The target was the YbaK/aminoacyl-tRNA synthetase-associated domain-containing protein from Thermoproteaceae.

Target sequence: MRRSRVRVMGIDVELLEFDEGVETVERAARASGEPPEAIVKTLLMRAGDEYIVVLARGLAKVNTEALSRALGTPVVLARAREVRAVLGVEPGAVTPLSEKVKALRIFADPGILHYEYVLVGGGNTRSLIRVRTSDLVRALSPSFVGDLLLEEPEAHDEDKGEPSQSQQHVVSG

Starting binder sequence: MEIEDFSDEELRDLLDDFFDFFKELYVLPGLSVEENKEKVKKRIRKQFKGEPKLADEIYERFKKYVREHMVF

Modelled complex:
């Protein structure tokens, strides 16, 4: 793993470069030594005739039904061809730190605020950007959606009444 | 049929379709990477029924395609 300091969209960040692929949350966590929950997915989605971006932490499922209700139109994952057309990059080069992402409406899982630093796509399948979470939020101004993710019970995370998805760190969007 | 019978564009379109299916399984239903790969492999074998060598080659190209075109 190679680290370098770079400036992206006026933000000082760390570029992490690997000799292996980091195309999944599991591989990115293993390669970086960071927990999967500190890894933030940048998903292009289609809401009717509009494209939006979703920032979602870790391995959690995206609740497209909740987004569809909030936006009043069906929301689906954008296809690879749409990623190329809308963001101008291959799917493996998607990063939230881009002017094309910033130009879209952005929705985020409040759970991304749990870590002071998060890992996002670094512009190819072998790199990540480590960015201070507050800098990412300031740059992108996302709308936070409390039920953006489906909370799946794990064997040790059984029902505790109010699920922990936004219980301690609720941020109104 | 042989994998060489596909034009570059035809193969890319085919791989994009399997990539989109894989991505939906990965991000929406939340299955493991290995479970998602198995579902894609079964879908490829179903689509190329009677062509087991071609299906295996397409699956290997799909795995390479994911490594080259996916960032979580």
């Amino acid at each position: 793993m190679r680290r370098s300091r770079v400036r992206v969209m006026g933000i000082d960040v760390e570029l992490l470069e690997f000799d292996e692929g980091v195309e999944t949350v599991e591989r990115a966590a293993r390669a970086s030594g960071e927990p999967p929950e500190a890894i933030v997915k940048t998903l292009l989605m289609r809401a009717g005739d509009e494209y939006i971006v979703v920032l979602a932490r870790g391995l959690a499922k995206v609740n497209t039904e909740a987004l569809s209700r909030a936006l009043g139109t069906p929301v689906v994952l954008a296809r690879a061809r749409e990623v190329r057309a809308v963001l101008g990059v291959e799917p493996g080069a998607v990063t939230p730190l881009s002017e094309k992402v910033k130009a879209l409406r952005i929705f985020a899982d409040p759970g991304i605020l749990h870590y002071e630093y998060v890992l996002v796509g670094g512009g190819n399948t072998r790199s990540l950007i480590r960015v201070r979470t507050s800098d990412l939020v300031r740059a992108l101004s996302p709308s936070f959606v409390g039920d953006l993710l489906l909370e799946e019970p794990e064997a040790h995370d059984e029902d505790k009444g109010e699920p922990s998805q936004s219980q301690q760190h609720v941020v109104s969007g | 049929m042989e994998i060489e019978d596909f034009s570059d564009e035809e193969l890319r379109d085919l791989l994009d379709d399997f990539f989109d299916f894989f991505k939906e399984l990965y991000v929406l239903p939340g299955l493991s990477v290995e479970e998602n790969k198995e579902k894609v492999k079964k879908r490829i074998r179903k689509q190329f029924k009677g062509e087991p060598k071609l299906a295996d080659e397409i699956y290997e190209r799909f795995k390479k395609y994911v490594r080259e075109h996916m960032v979580f």

All structures and binding effects described here came from computational prediction, and none should be taken as an experimental measurement.

## Candidate 1: position 29

Our model suggested that mutating P to K at position 29 enhanced recognition of the target. In the binder's first helix, P29 had made a backbone hydrogen bond to target K61, a residue that K29 only grazed. Meanwhile binder L28 gained packing against target T64, and binder E24 lost its contact with target L77. Removing the rigid proline may have let the end of the helix settle differently. This candidate became the baseline.

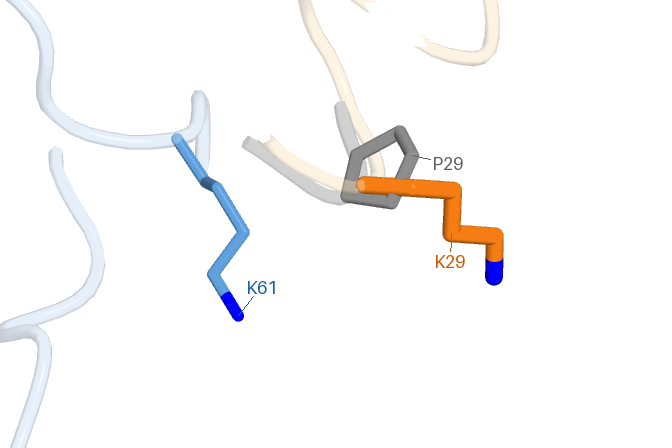
P to K at position 29 near target K61, with the old side chain in gray, the new one in orange and target residues in blue. The close-ups each come from a single predicted structure, whose polar contacts are dashed; the text counts only contacts that most of the models share.

## Candidate 2: position 32

For binding to the target, S to D at position 32 was predicted to be very harmful. S32 lay in a binder loop with no consistent target contact, yet the aspartate variant could not be placed on the target with confidence. The contacts did not explain this, and the baseline was retained.

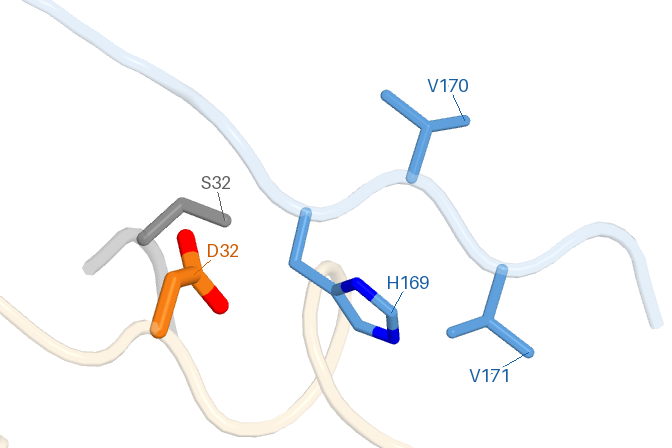
S to D at position 32, with target H169, V170 and V171.

## Candidate 3: position 26

With Y to F at position 26, the modelled association seemed to deteriorate sharply. Y26, in the first helix, had rested against target T24, whereas F26 found no lasting partner. The binder shifted, and despite some new contacts, its V27 lost both packing and a backbone hydrogen bond with target V62. In the starting design, Y26 had hydrogen-bonded to target E26 and the backbone of V25, so the hydroxyl that phenylalanine lacks may have helped align the helix. The mutation was dropped.

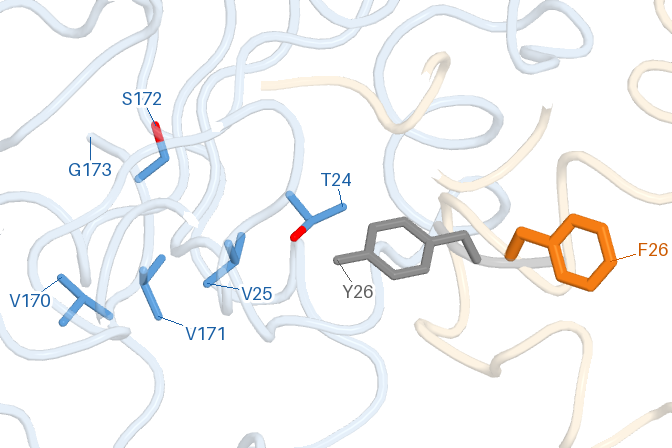
Y to F at position 26, with target T24, V25 and V170 to G173.

## Candidate 4: position 34

Following E to R at position 34, the binder was expected to bind about as strongly as before. Neither side chain engaged the target steadily from this site in the second helix, which probably explained why a charge reversal was tolerated. The baseline kept E34.

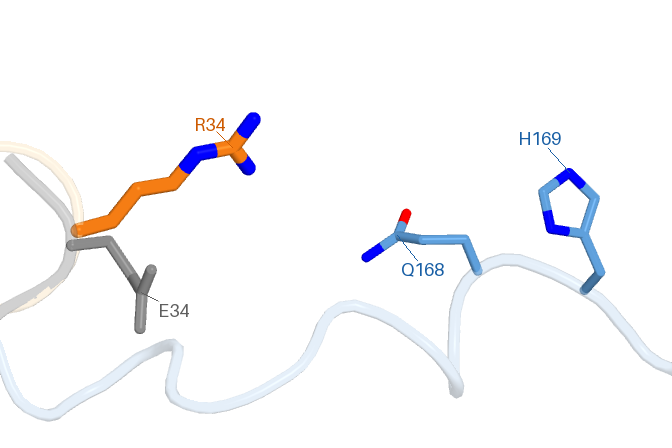
E to R at position 34, with target Q168 and H169.

## Candidate 5: positions 69 and 70

Together, H to N at position 69 and M to L at position 70 strengthened the predicted interaction. H69, at the end of the binder's third helix, had packed against and hydrogen-bonded to target E90. N69 lay against target P91 instead, preserving the backbone hydrogen bond to target G92. L70 leaned on target E23 as methionine had. Elsewhere, binder F19 and Y26 lost their packing on target P91 and T24, respectively.

The smaller asparagine may have fitted this target loop better, but neither mutation was tested alone, so the credit could not be divided. Both entered the baseline.

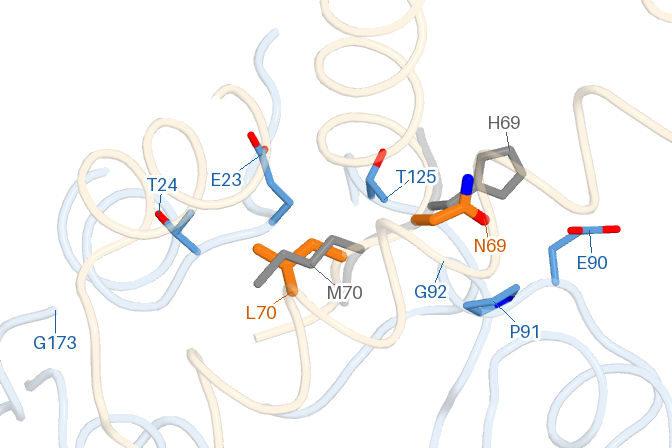
H to N at position 69 and M to L at position 70, with target residues including E23, E90, P91 and G92.

## Candidate 6: positions 23 and 31

Our model suggested that K to E at position 23, combined with L to Y at position 31, severely hindered recognition. Binder K23 had packed against target L77, while loop residue L31 had no regular partner. The double mutant gave no reliable bound arrangement from which to read new contacts. The charge reversal, the bulky new ring or both could have been responsible, and neither was kept.

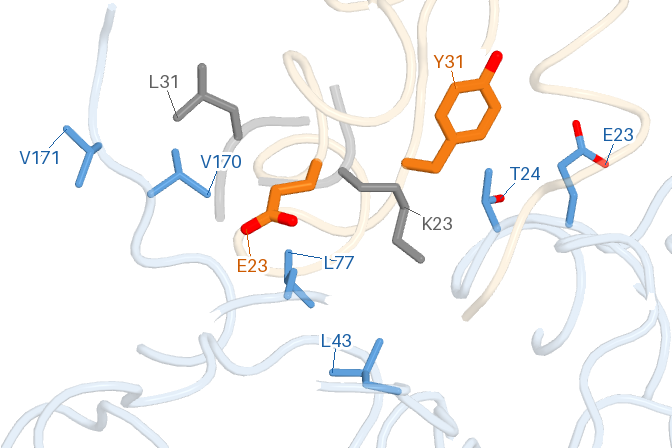
K to E at position 23 and L to Y at position 31, laid onto the earlier design's pose, with target residues including L43, L77, V170 and V171.

## Candidate 7: position 17

D to A at position 17 was computed to be highly detrimental to binding. Neither residue held a steady target contact from this first-helix site, but the binder moved. Its V27 came away from target V62, and its R67 lost a backbone hydrogen bond to target T125. The aspartate may have contributed longer-range attraction to the target's arginines, although direct contacts gave no explanation. D17 stayed.

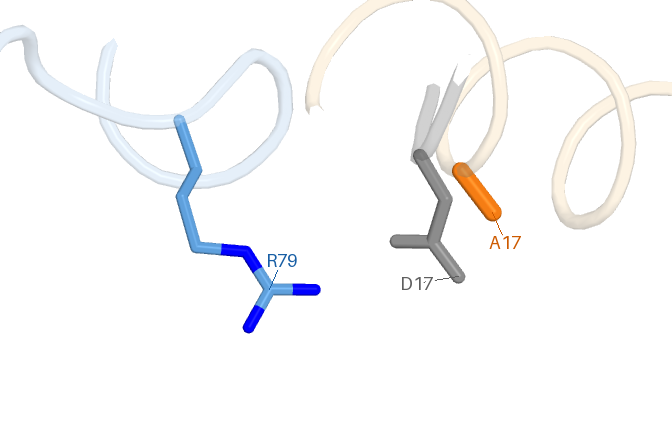
D to A at position 17, with target R79.

## Candidate 8: position 29

With K to R at position 29, the predicted association deteriorated greatly. Binder K29 had only brushed target K61, and with arginine the model found no convincing placement for the binder. Since both side chains are positive, charge alone could not account for the difference. The broader guanidinium group may have fitted poorly, and lysine remained in the baseline.

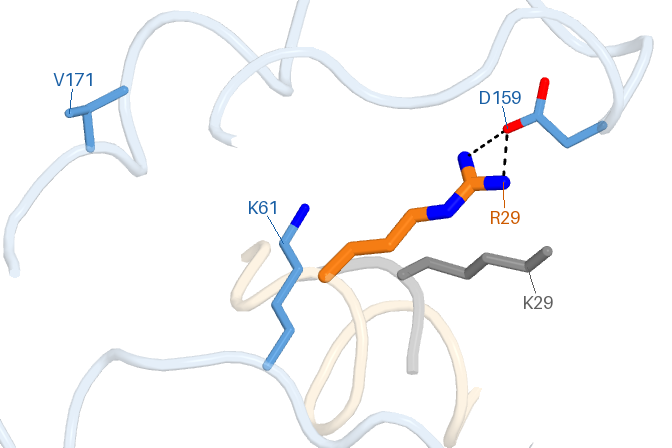
K to R at position 29, with target K61, D159 and V171.

## Candidate 9: position 67

Following R to I at position 67, the binder was expected to bind far more weakly. R67, in the third helix, had formed a backbone hydrogen bond to target T125, while I67 merely skimmed target V22 and E23. The binder was displaced: its V27 traded target V62 for a backbone hydrogen bond to K41, and its D16 stopped packing on target A80. A β-branched side chain may have disturbed the backbone geometry needed to reach T125. The mutation was set aside.

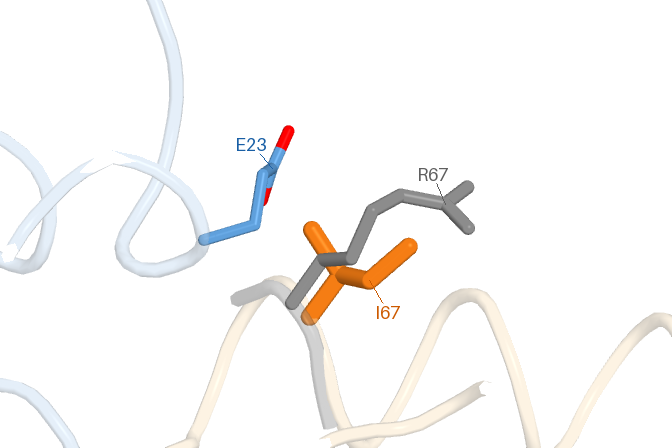
R to I at position 67, with target E23.

## Candidate 10: position 68

The thing to know about E to D at position 68 was that it left the modelled interaction essentially alone. Both acidic residues made only glancing contact with target G92 and T125, so shortening the side chain apparently sacrificed little. The baseline was unchanged.

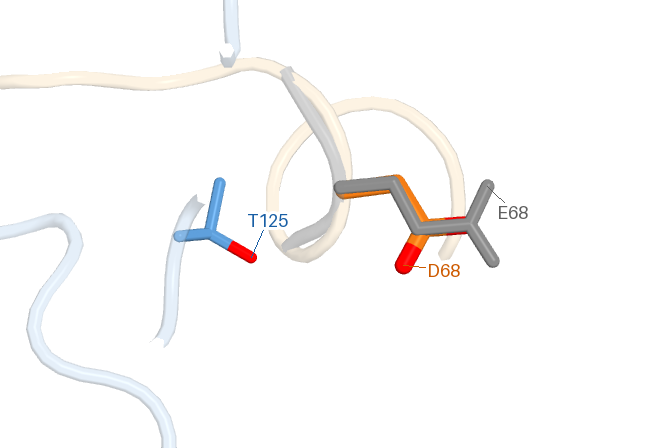
E to D at position 68, with target T125.

## Candidate 11: position 39

Our model suggested that K to P at position 39 enhanced recognition. Neither residue had a persistent target contact from this site in the second helix, but binder L28 gained packing against target L77. Proline restricts the backbone and often bends a helix, so it may have indirectly adjusted how the binder presented its hydrophobic residues. This candidate became the new baseline.

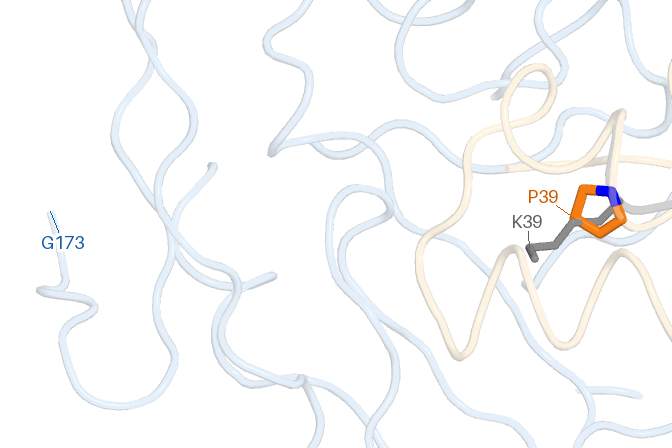
K to P at position 39, with target G173.

## Candidate 12: position 69

For binding to the target, N to D at position 69 was predicted to be strongly harmful. In the baseline, N69 packed on target P91 and held target G92 through hydrogen bonds from both its backbone and its side chain. D69 kept only faint contact with this loop. Binder Y26 recovered its hydrogen bonds, but the link from binder R67 to target T125 was among the losses. Aspartate resembles asparagine in shape but lacks its side-chain hydrogen-bond donor, and its charge may also have been unwelcome near target E90. N69 was retained.

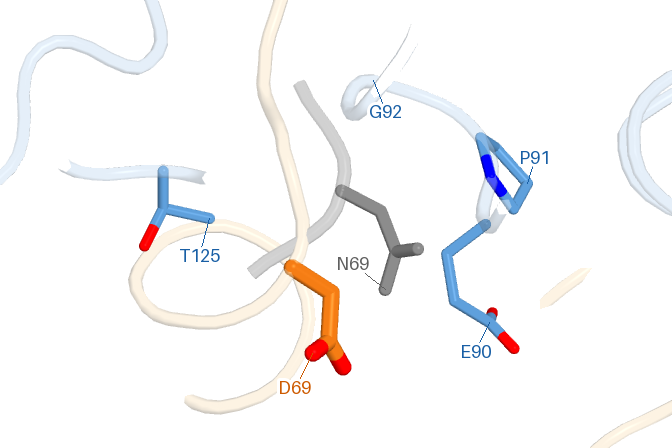
N to D at position 69, with target E90, P91, G92 and T125.

## Candidate 13: position 69

With N to I at position 69, the computed association seemed to deteriorate drastically. Isoleucine packed against target P91 and G92 but made neither hydrogen bond. The binder shifted, again separating its V27 from target V62. Since both a charged and a nonpolar replacement lost the bonds to G92, hydrogen bonding probably mattered more here than packing alone. The baseline stood.

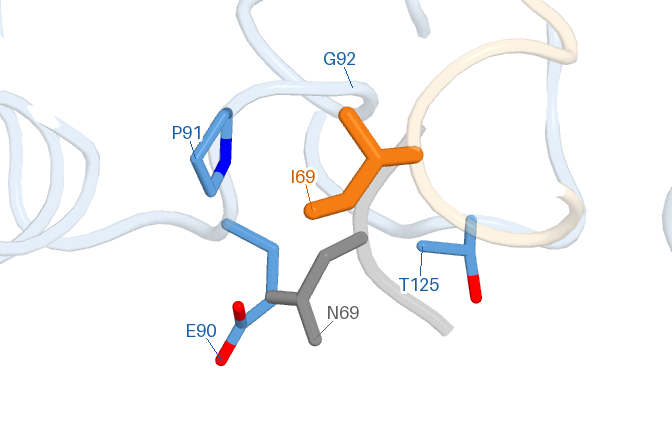
N to I at position 69, with target E90, P91, G92 and T125.

## Candidate 14: position 19

Following F to L at position 19, the binder was expected to bind more weakly. F19, in the first helix, had lightly touched target A80 and P91. L19 packed against P91, and binder Y26 and V33 gained contacts, but binder N69 lost its own packing on P91. The aromatic ring may have better supported the arrangement around this proline. The mutation was not adopted.

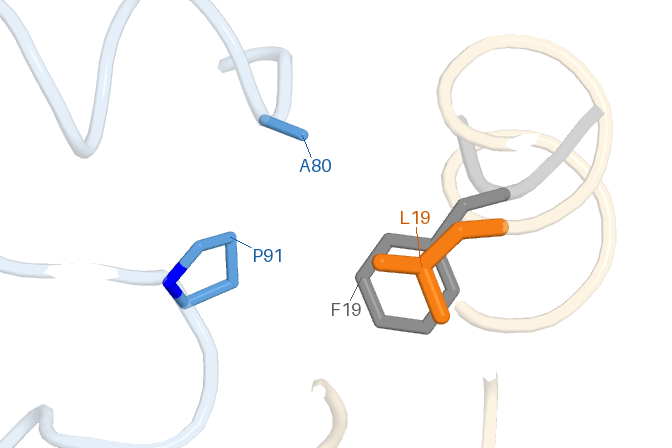
F to L at position 19, with target A80 and P91.

## Candidate 15: position 23

The thing to know about K to A at position 23 was that it greatly weakened the predicted interaction. Binder K23 had grazed target L43 and L77, and alanine grazed only L77. Although new contacts formed at target P91, binder L28, R67 and F72 lost interactions with target L77, T125 and E23, respectively. Lysine's length or charge may have steadied the interface, which would also fit the earlier result with glutamate, though that candidate carried a second mutation. K23 was kept.

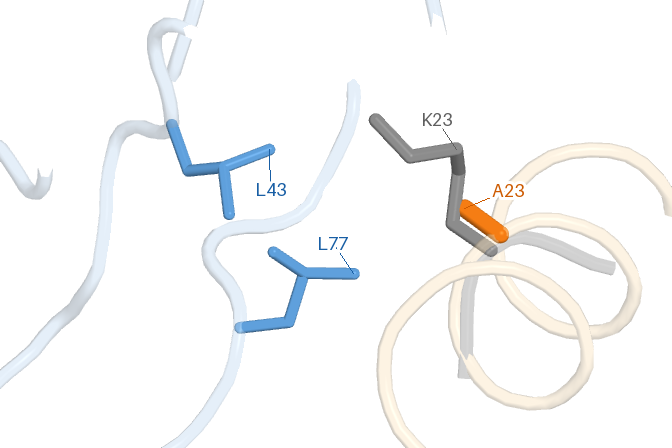
K to A at position 23, with target L43 and L77.

## The resulting design

Candidate 11 was the best overall, carrying P to K at position 29, K to P at position 39, H to N at position 69 and M to L at position 70. Its interface was modelled with confidence, and it was predicted to bind far better than the starting design.

Final binder sequence: MEIEDFSDEELRDLLDDFFDFFKELYVLKGLSVEENKEPVKKRIRKQFKGEPKLADEIYERFKKYVRENLVF

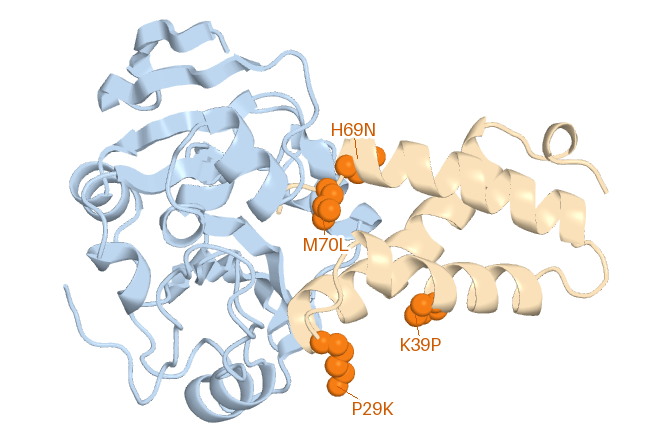
The final complex, with the target in pale blue, the binder in pale orange and side chains that differ from the start as orange spheres.

The predictions favored an acidic face on the binder's first helix. In the final model, D13 and D17 formed salt bridges with target R81, D16 with R84, and D20 with R79. Further along, they favored aliphatic side chains: binder V27 covered target L43, V62 and L77 and paired with the V62 backbone, while binder L28 met target T64 and L77.

At the binder's C-terminal end, the preferred arrangement had Y65 hydrogen-bonded to target R84, R67 linked to target T125, and a small neutral amide at position 69 bonded to target G92. Binder L70 and V71 rested on target E23 and G92, and the aromatic F72 filled a largely hydrophobic site that included target V25, A28, I39, V40, V120 and L128.

The predictions also favored keeping binder F19, K23, Y26, K29, S32 and P39, despite their slight or absent contacts in the final model. They argued against aspartate at 32 or 69, isoleucine at 67 or 69, arginine at 29, alanine at 17 or 23, leucine at 19 and phenylalanine at 26. Above all, they disfavored changes that pulled binder V27 from target V62 or binder N69 from target G92.